User: The target is a DUF5679 domain-containing protein from Bacillota: MEAYKKWTAIPKESRKKIMSNVYCVNCSDAVTITNFTVKNDAYGILLKGECRTCGGRVARLVEMV

The starting antibody Fv is: VH: EVQLVESGGGLVQPGGSLRLSCAASGFTFSNYFMHWVRQAPGKGLEWVAGINPKSGRTYYADSVKGRFTISADTSKNTAYLQMNSLRAEDTAVYYCARLERNPYHSFAYWGQGTLVTVSS VL: DIQMTQSPSSLSASVGDRVTITCRASQDVDDLLAWYQQKPGKAPKLLISWAYRLQSGVPSRFSGSGSGTDFTLTISSLQPEDFATYYCQQGDDLPYTFGQGTKVEIK

The predicted pose of the binder on its target:
Amino acid sequence: MEAYKKWTAIPKESRKKIMSNVYCVNCSDAVTITNFTVKNDAYGILLKGECRTCGGRVARLVEMV
Amino acid sequence: EVQLVESGGGLVQPGGSLRLSCAASGFTFSNYFMHWVRQAPGKGLEWVAGINPKSGRTYYADSVKGRFTISADTSKNTAYLQMNSLRAEDTAVYYCARLERNPYHSFAYWGQGTLVTVSS
Amino acid sequence: DIQMTQSPSSLSASVGDRVTITCRASQDVDDLLAWYQQKPGKAPKLLISWAYRLQSGVPSRFSGSGSGTDFTLTISSLQPEDFATYYCQQGDDLPYTFGQGTKVEIK
Repeated sequence: MEAYKKWTAIPKESRKKIMSNVYCVNCSDAVTITNFTVKNDAYGILLKGECRTCGGRVARLVEMV
Repeated sequence: EVQLVESGGGLVQPGGSLRLSCAASGFTFSNYFMHWVRQAPGKGLEWVAGINPKSGRTYYADSVKGRFTISADTSKNTAYLQMNSLRAEDTAVYYCARLERNPYHSFAYWGQGTLVTVSS
Repeated sequence: DIQMTQSPSSLSASVGDRVTITCRASQDVDDLLAWYQQKPGKAPKLLISWAYRLQSGVPSRFSGSGSGTDFTLTISSLQPEDFATYYCQQGDDLPYTFGQGTKVEIK
């Protein structure tokens, strides 16, 4: 819940850019994350979910001050 | 090919200073957090410090806060660990390691290590 | 700080044996757990990340399982080159912490 509030506090346009710029090891490229959860992380918040292209596990860090 | 090469280790007296370097190649340096992990002789692994070269944010273990400074020079693809006020318990092999991006919590690439000995 | 406790501290086994090493975190670390192999004089080698994701180039006889606080590394058929010390590491919070290590000796 707390992590989700931090995520939704980010402007919608920035969230879209973040979601579509996630590194996928299997695809060796930036991909869109789907079916993700948001959790607190030592560096900020972490999105954990699936690559839209290959279905593999991906994560994206959003570093928070 | 990803490579990390540490240098700057050696013998130093208690209270002394030493600067370690980690020269990186084979990847876009600014995209990865760089960390130092140490291992005292015959002992396990202890995380020391980390830096995000892009933002400049730094992170330290309590045992080294105020004494060690991690830094990075993106133009040289190099991370540094400035170690001041060294103590005998800082004696260890110091590894630099690259934090992986998926999921940002493990280290797939390590240097060969550089030995720091703090002894009278 | 999150304490990581490995069991056993050491073991001896024969080539072909199934070897199991456990790691317990003092608090929930989700699935953010890695396993490393270290041979004398060498840097640690990452075997498993994200609790069970096998790193490229690591033999399929290695596998990881668990989530939360209890994790397991399994070597399904021990080989002579698997003589090493194994470490778990939690990556959920700073400071990152490692288990004390498990030394595997081949009989």

Where does it sit?

Expert: On the target's strands and neighbouring loops. Tyr43 is surrounded by side chains from both antibody chains, Glu63 and Asp41 take hydrogen bonds from VH, and Lys39, Lys48 and Arg57 pair with VL aspartates. All structures and binding outcomes here come from computation, and none is measured. Numbering runs sequentially along each chain, and residues without a VH or VL label are the target's.

User: What do VH R57V, R101Y and Y104V do?

Expert: The mutant is about as good a predicted binder as the start, which remains the parent sequence. VH Val104 gives up the tyrosine's packing on Arg60 and Leu61, while VH Val57 and Tyr101 only graze the target. Two hydrogen bonds to Glu63 also go, perhaps offset by new contacts with Tyr43 and the Arg57 backbone.

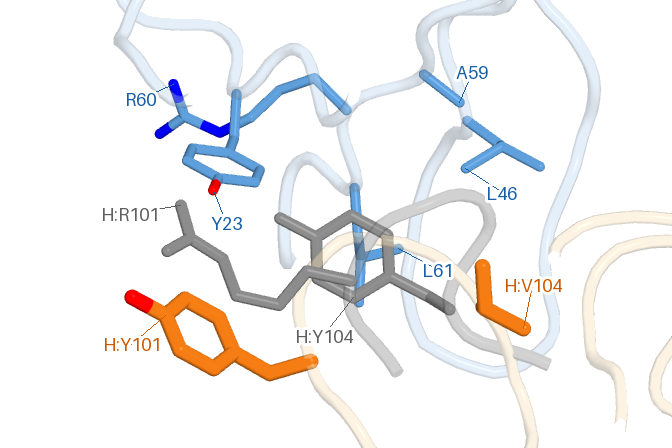
VH Y104V and R101Y with Tyr23, Leu46 and Ala59 to Leu61; old side chains are gray, new ones orange and target residues blue. These views use one predicted model apiece and draw its polar contacts as dashes; the discussion ignores those that don't recur across predictions.

User: What about VH L99F with VL D92R?

Expert: This is a far poorer predicted binder. In the parent sequence, VH Leu99 rests on Tyr43 and VL Asp92 pairs with Lys39. The mutant has no reliable placement, so its contacts cannot explain the drop.

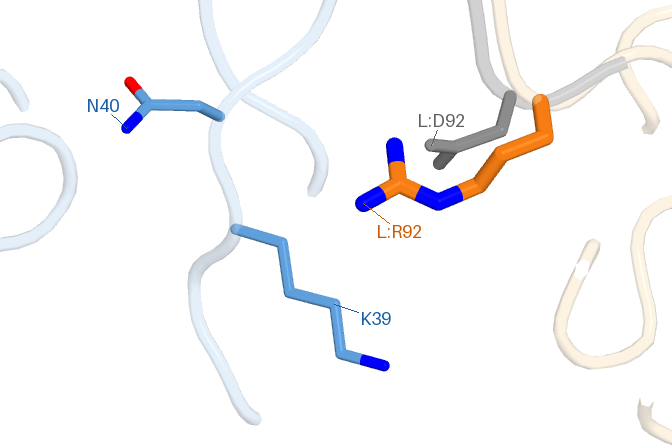
VL D92R with target Lys39 and Asn40.

User: And VH F33Y with VL Y52D?

Expert: They make a far better predicted binder, the new parent sequence. In CDR-H1, VH Tyr33 keeps its ring on Tyr43 and adds a hydrogen bond to Glu63, though VH Ser55 and Tyr59 lose theirs. In CDR-L2, VL Asp52 replaces a hydrogen bond and packing on Arg57 with a salt bridge. Both suit their charged partners, and either could be responsible.

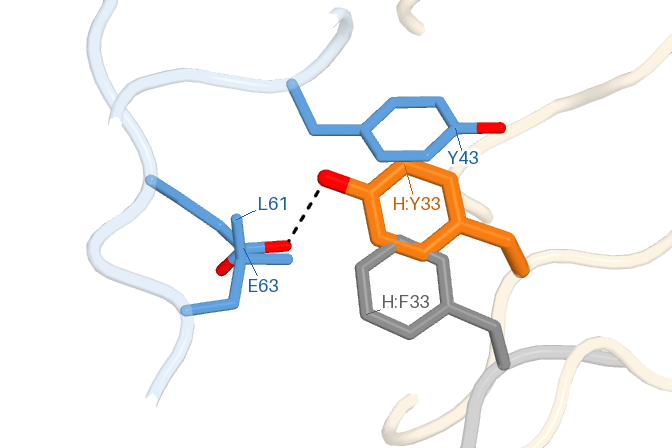
VH F33Y with target Tyr43, Leu61 and Glu63.

User: How do VH Y104T, VL L94V and VL Y96H fare?

Expert: The result is a better predicted binder, and all three carry forward. VH Thr104 leaves the target, but neighbouring VH Pro103 now lies against Leu46, Ala59 and Arg60, which the tyrosine had covered. The smaller residue may let CDR-H3 settle differently, although valine here brought no such contacts in the first mutant. In CDR-L3, VL Val94 and His96 preserve their predecessors' contacts, including the hydrogen bond to Tyr43.

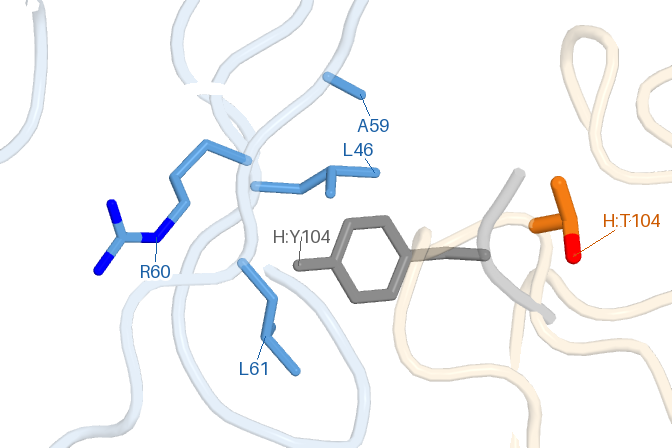
VH Y104T with target Leu46, Ala59, Arg60 and Leu61.

User: What happens with VL D52I and R53D?

Expert: The mutant is a poorer predicted binder, so the parent sequence stays. VL Ile52 merely leans on Arg57, and the salt bridge passes to VL Asp53. That removes a nearby positive charge but also a hydrogen bond to the Arg57 backbone. The acid's exact position may matter.

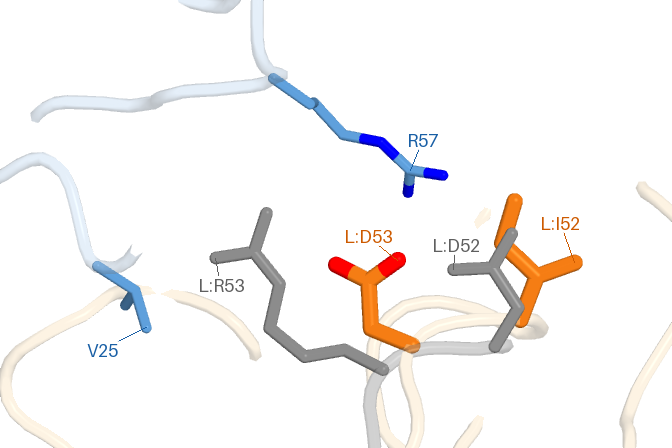
VL R53D and D52I with target Val25 and Arg57.

User: And VH H105M, VL D92W and VL H96V?

Expert: A far poorer predicted binder results, and it is dropped. The mutations remove side chains that bond to Asp41, Lys39 and Tyr43, respectively. Losing three polar contacts is a plausible cause, but the modelled complex is too uncertain to say.

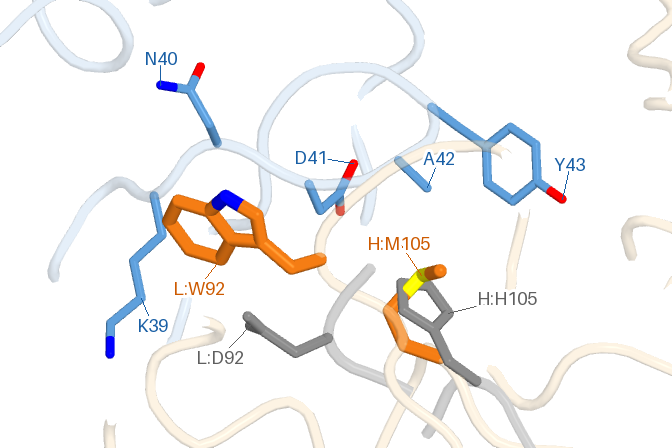
VH H105M and VL D92W with target Lys39 to Tyr43.

User: What about VH P103F with VL D52E?

Expert: This too is a far poorer predicted binder. VH Pro103 touches Leu46, Ala59, Arg60 and Leu61, whereas the larger phenylalanine reaches only Ala59. VL Glu52 keeps the charge but loses the salt bridge to Arg57, suggesting that length matters as well.

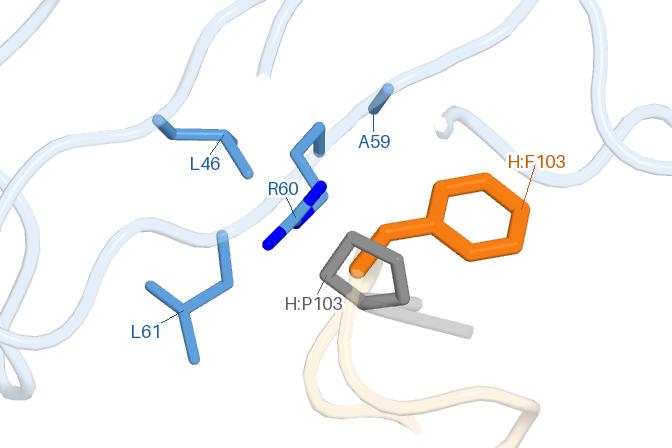
VH P103F with target Leu46, Ala59, Arg60 and Leu61.

User: How about VH Y33W, VH L99F and VL W50Y?

Expert: Together they give a far poorer predicted binder. Both new VH rings contact Tyr43, but VH Trp33 loses the hydrogen bond to Glu63. VL Tyr50 retains the backbone hydrogen bond to Arg57 without the tryptophan's broad cover of Arg57, Val58 and Ala59. Either loss could contribute.

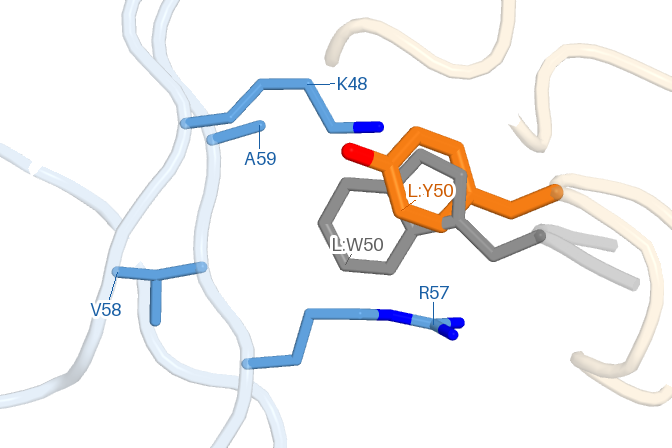
VL W50Y with target Lys48, Arg57, Val58 and Ala59.

User: What do VH L99F and VL D92R do on the present parent sequence?

Expert: Here they make a better predicted binder and are both kept. VH Phe99 sets an aromatic ring against Tyr43, while VL Arg92 abandons the Lys39 salt bridge and only brushes Ala42. VH Arg101 and Asn102 gain contacts with Tyr23, and VH Tyr33 with Leu61, which may explain the gain. The same pair fares badly on the starting design, so its effect depends on the surrounding residues.

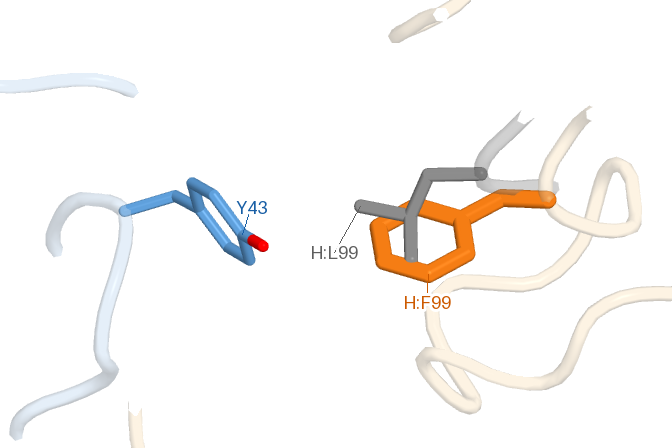
VH L99F with target Tyr43.

User: And VH R101Y with VL R92D?

Expert: The mutant is a far poorer predicted binder, leaving the parent sequence unchanged. VL Asp92 regains Lys39, but VH Tyr101 contacts Leu61 instead of Tyr23, and VH Pro103 slips off Leu46 and Arg60. The salt bridge apparently cannot make up for a disturbed CDR-H3.

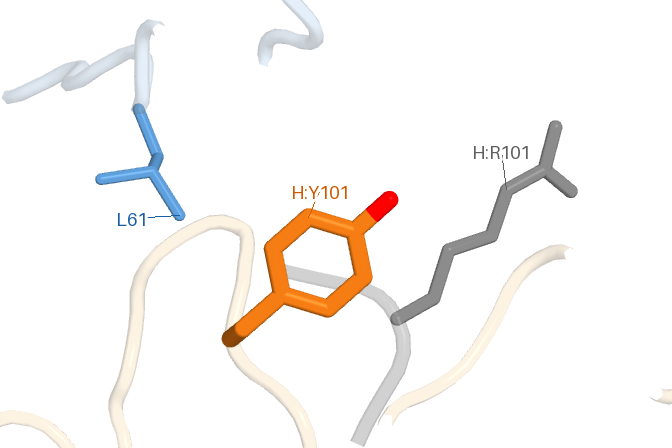
VH R101Y with target Leu61, the old binder overlaid on the new pose.

User: What comes of VH Y59V with VL R53E?

Expert: A poorer predicted binder. In CDR-H2, VH Val59 hardly reaches Tyr43, where the tyrosine packed, though VH Arg57 moves in. VL Glu53 gains a salt bridge to Arg57, yet VL Trp50 loses its backbone hydrogen bond there. Again, an acid at VL 53 accompanies no overall gain.

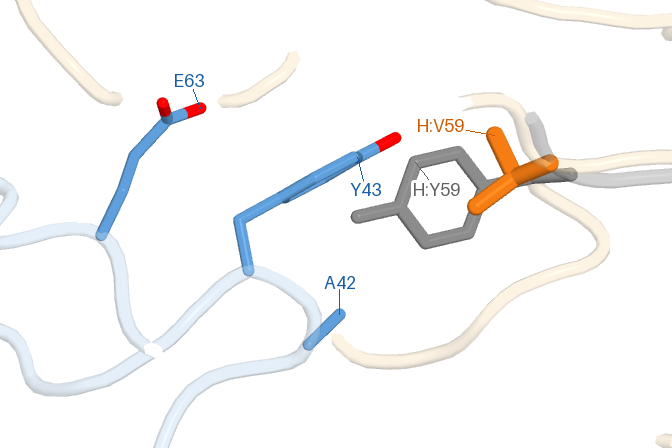
VH Y59V with target Ala42, Tyr43 and Glu63.

User: What about VH F99L with VL W50K?

Expert: That mutant is a far poorer predicted binder. VH Leu99 still meets Tyr43, but VL Lys50 loses the tryptophan's hold on Arg57 to Ala59 and puts a positive charge near Lys48. The antibody shifts and CDR-H3 lets go of Tyr23. Lost packing and repulsion are likely contributors.

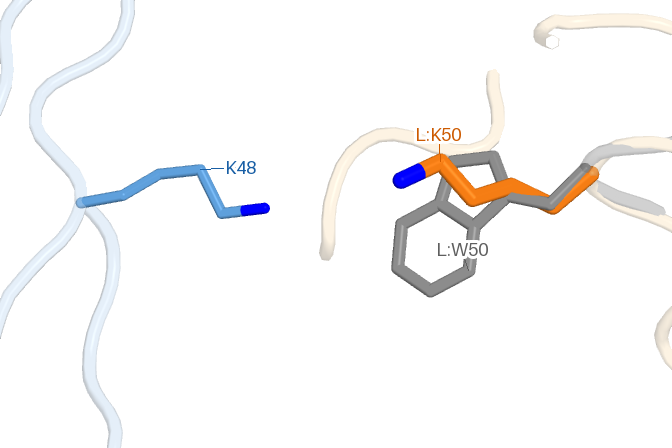
VL W50K with target Lys48, the old binder overlaid on the new pose.

User: And VH Y33F with VL R92Y?

Expert: These yield a far poorer predicted binder. VH Phe33 still packs on Tyr43 and Leu61 but has no hydroxyl for Glu63, which bonds to VH Ser55 and Tyr59 instead. VL Tyr92, like the arginine, makes little contact. The hydroxyl looks valuable, though its effect is not isolated.

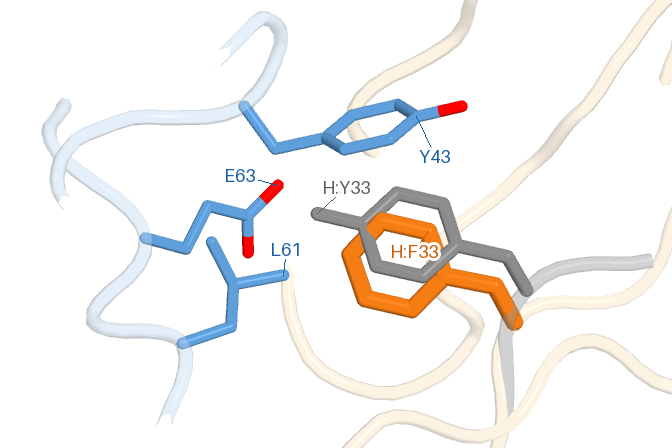
VH Y33F with target Tyr43, Leu61 and Glu63.

User: How does VH P103G with VL R92D compare?

Expert: It is a far poorer predicted binder. VH Gly103 only skims Leu46 and Ala59, and the Tyr23 contacts vanish, even as VL Asp92 recovers Lys39. Glycine lacks both proline's packing surface and its rigidity, so the loop may loosen.

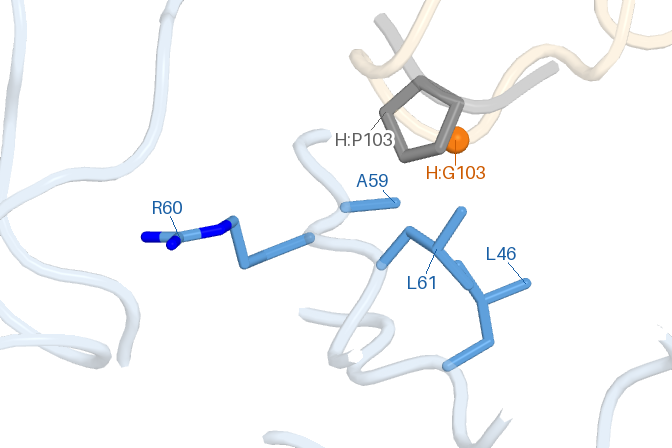
VH P103G with target Leu46, Ala59, Arg60 and Leu61.

User: What about VH H105A with VL D52Y?

Expert: The pair makes a far poorer predicted binder. VH Ala105 is too short to replace the histidine's hydrogen bond to Asp41 or its packing on Tyr43. VL Tyr52 trades the Arg57 salt bridge for a hydrogen bond and packing. New VL contacts elsewhere do not seem to compensate.

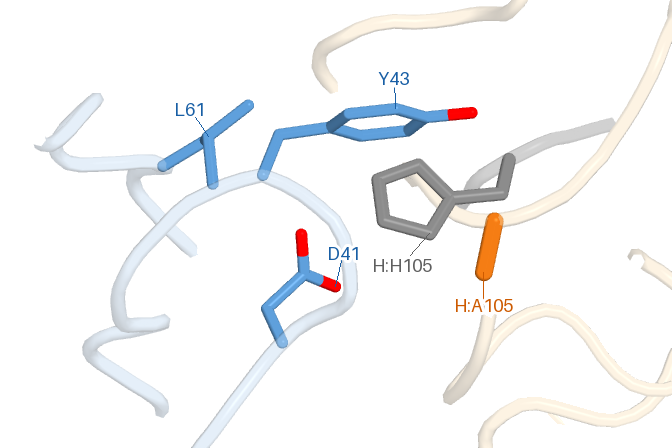
VH H105A with target Asp41, Tyr43 and Leu61.

User: And VH Y33H with VL D52E?

Expert: This is a poorer predicted binder. VH His33 keeps Tyr43 and the hydrogen bond to Glu63 but loses Leu61. VL Glu52 again fails to pair with Arg57, and the Tyr23 contacts go. Preserving charge and hydrogen bonding ability is apparently not enough.

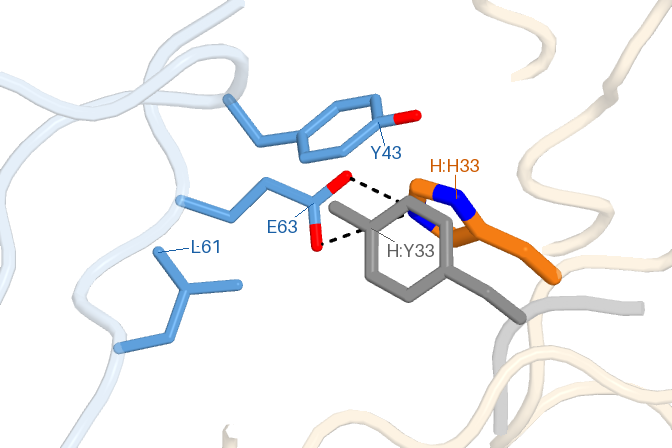
VH Y33H with target Tyr43, Leu61 and Glu63.

User: What do VH N52R, F99V and P103I do?

Expert: They give a far poorer predicted binder, so the parent sequence stands. VH Arg52 turns a hydrogen bond to Glu63 into a salt bridge, but VH Val99 no longer reaches Tyr43 and VH Ile103 only grazes Ala59. The lost CDR-H3 packing probably outweighs the new charge pair.

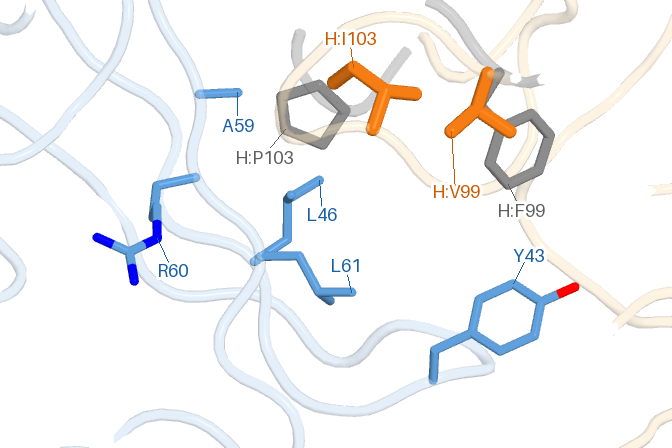
VH P103I and F99V with target Tyr43, Leu46 and Ala59 to Leu61.

User: Which design is best overall?

Expert: The one carrying VH F33Y, L99F and Y104T with VL Y52D, D92R, L94V and Y96H. It is a far better predicted binder than the start, with a confidently modelled interface: VH: EVQLVESGGGLVQPGGSLRLSCAASGFTFSNYYMHWVRQAPGKGLEWVAGINPKSGRTYYADSVKGRFTISADTSKNTAYLQMNSLRAEDTAVYYCARFERNPTHSFAYWGQGTLVTVSS VL: DIQMTQSPSSLSASVGDRVTITCRASQDVDDLLAWYQQKPGKAPKLLISWADRLQSGVPSRFSGSGSGTDFTLTISSLQPEDFATYYCQQGRDVPHTFGQGTKVEIK

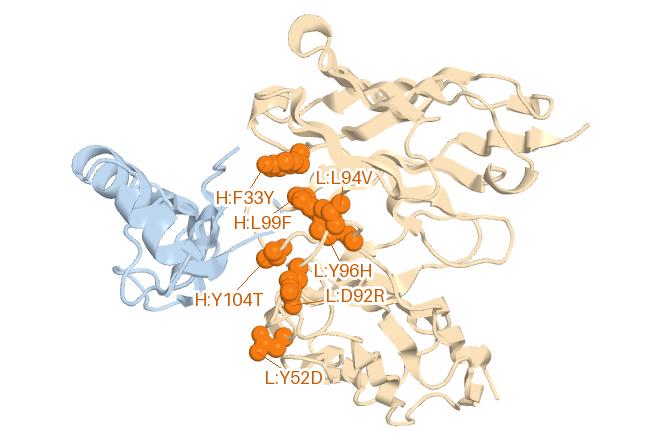
The final complex, with the target pale blue, the binder pale orange and changed side chains as orange spheres.

User: What does this target want from a binder?

Expert: The predictions favor rings around Tyr43: VH Tyr33, Tyr59, Phe99 and His105, and VL His96. Several also hydrogen bond, VH Tyr33 to Glu63, VH His105 to Asp41 and VL His96 to Tyr43 itself. The strand from Arg57 to Arg60 suits tryptophan at VL 50 and proline at VH 103, with a small threonine at VH 104, while VH Arg101 and Asn102 hold Tyr23. The target's basic residues suit aspartates at VL 30, 31 and 52.

The predictions disfavor mutants that put a positive charge beside Lys48, replace VH Pro103, VH Tyr33 or VL Trp50, or change VL Asp52, even to glutamate. Extra salt bridges do not rescue mutants that lose packing. Since the mutations all come in groups, these preferences are inferences, and they may change in another sequence background.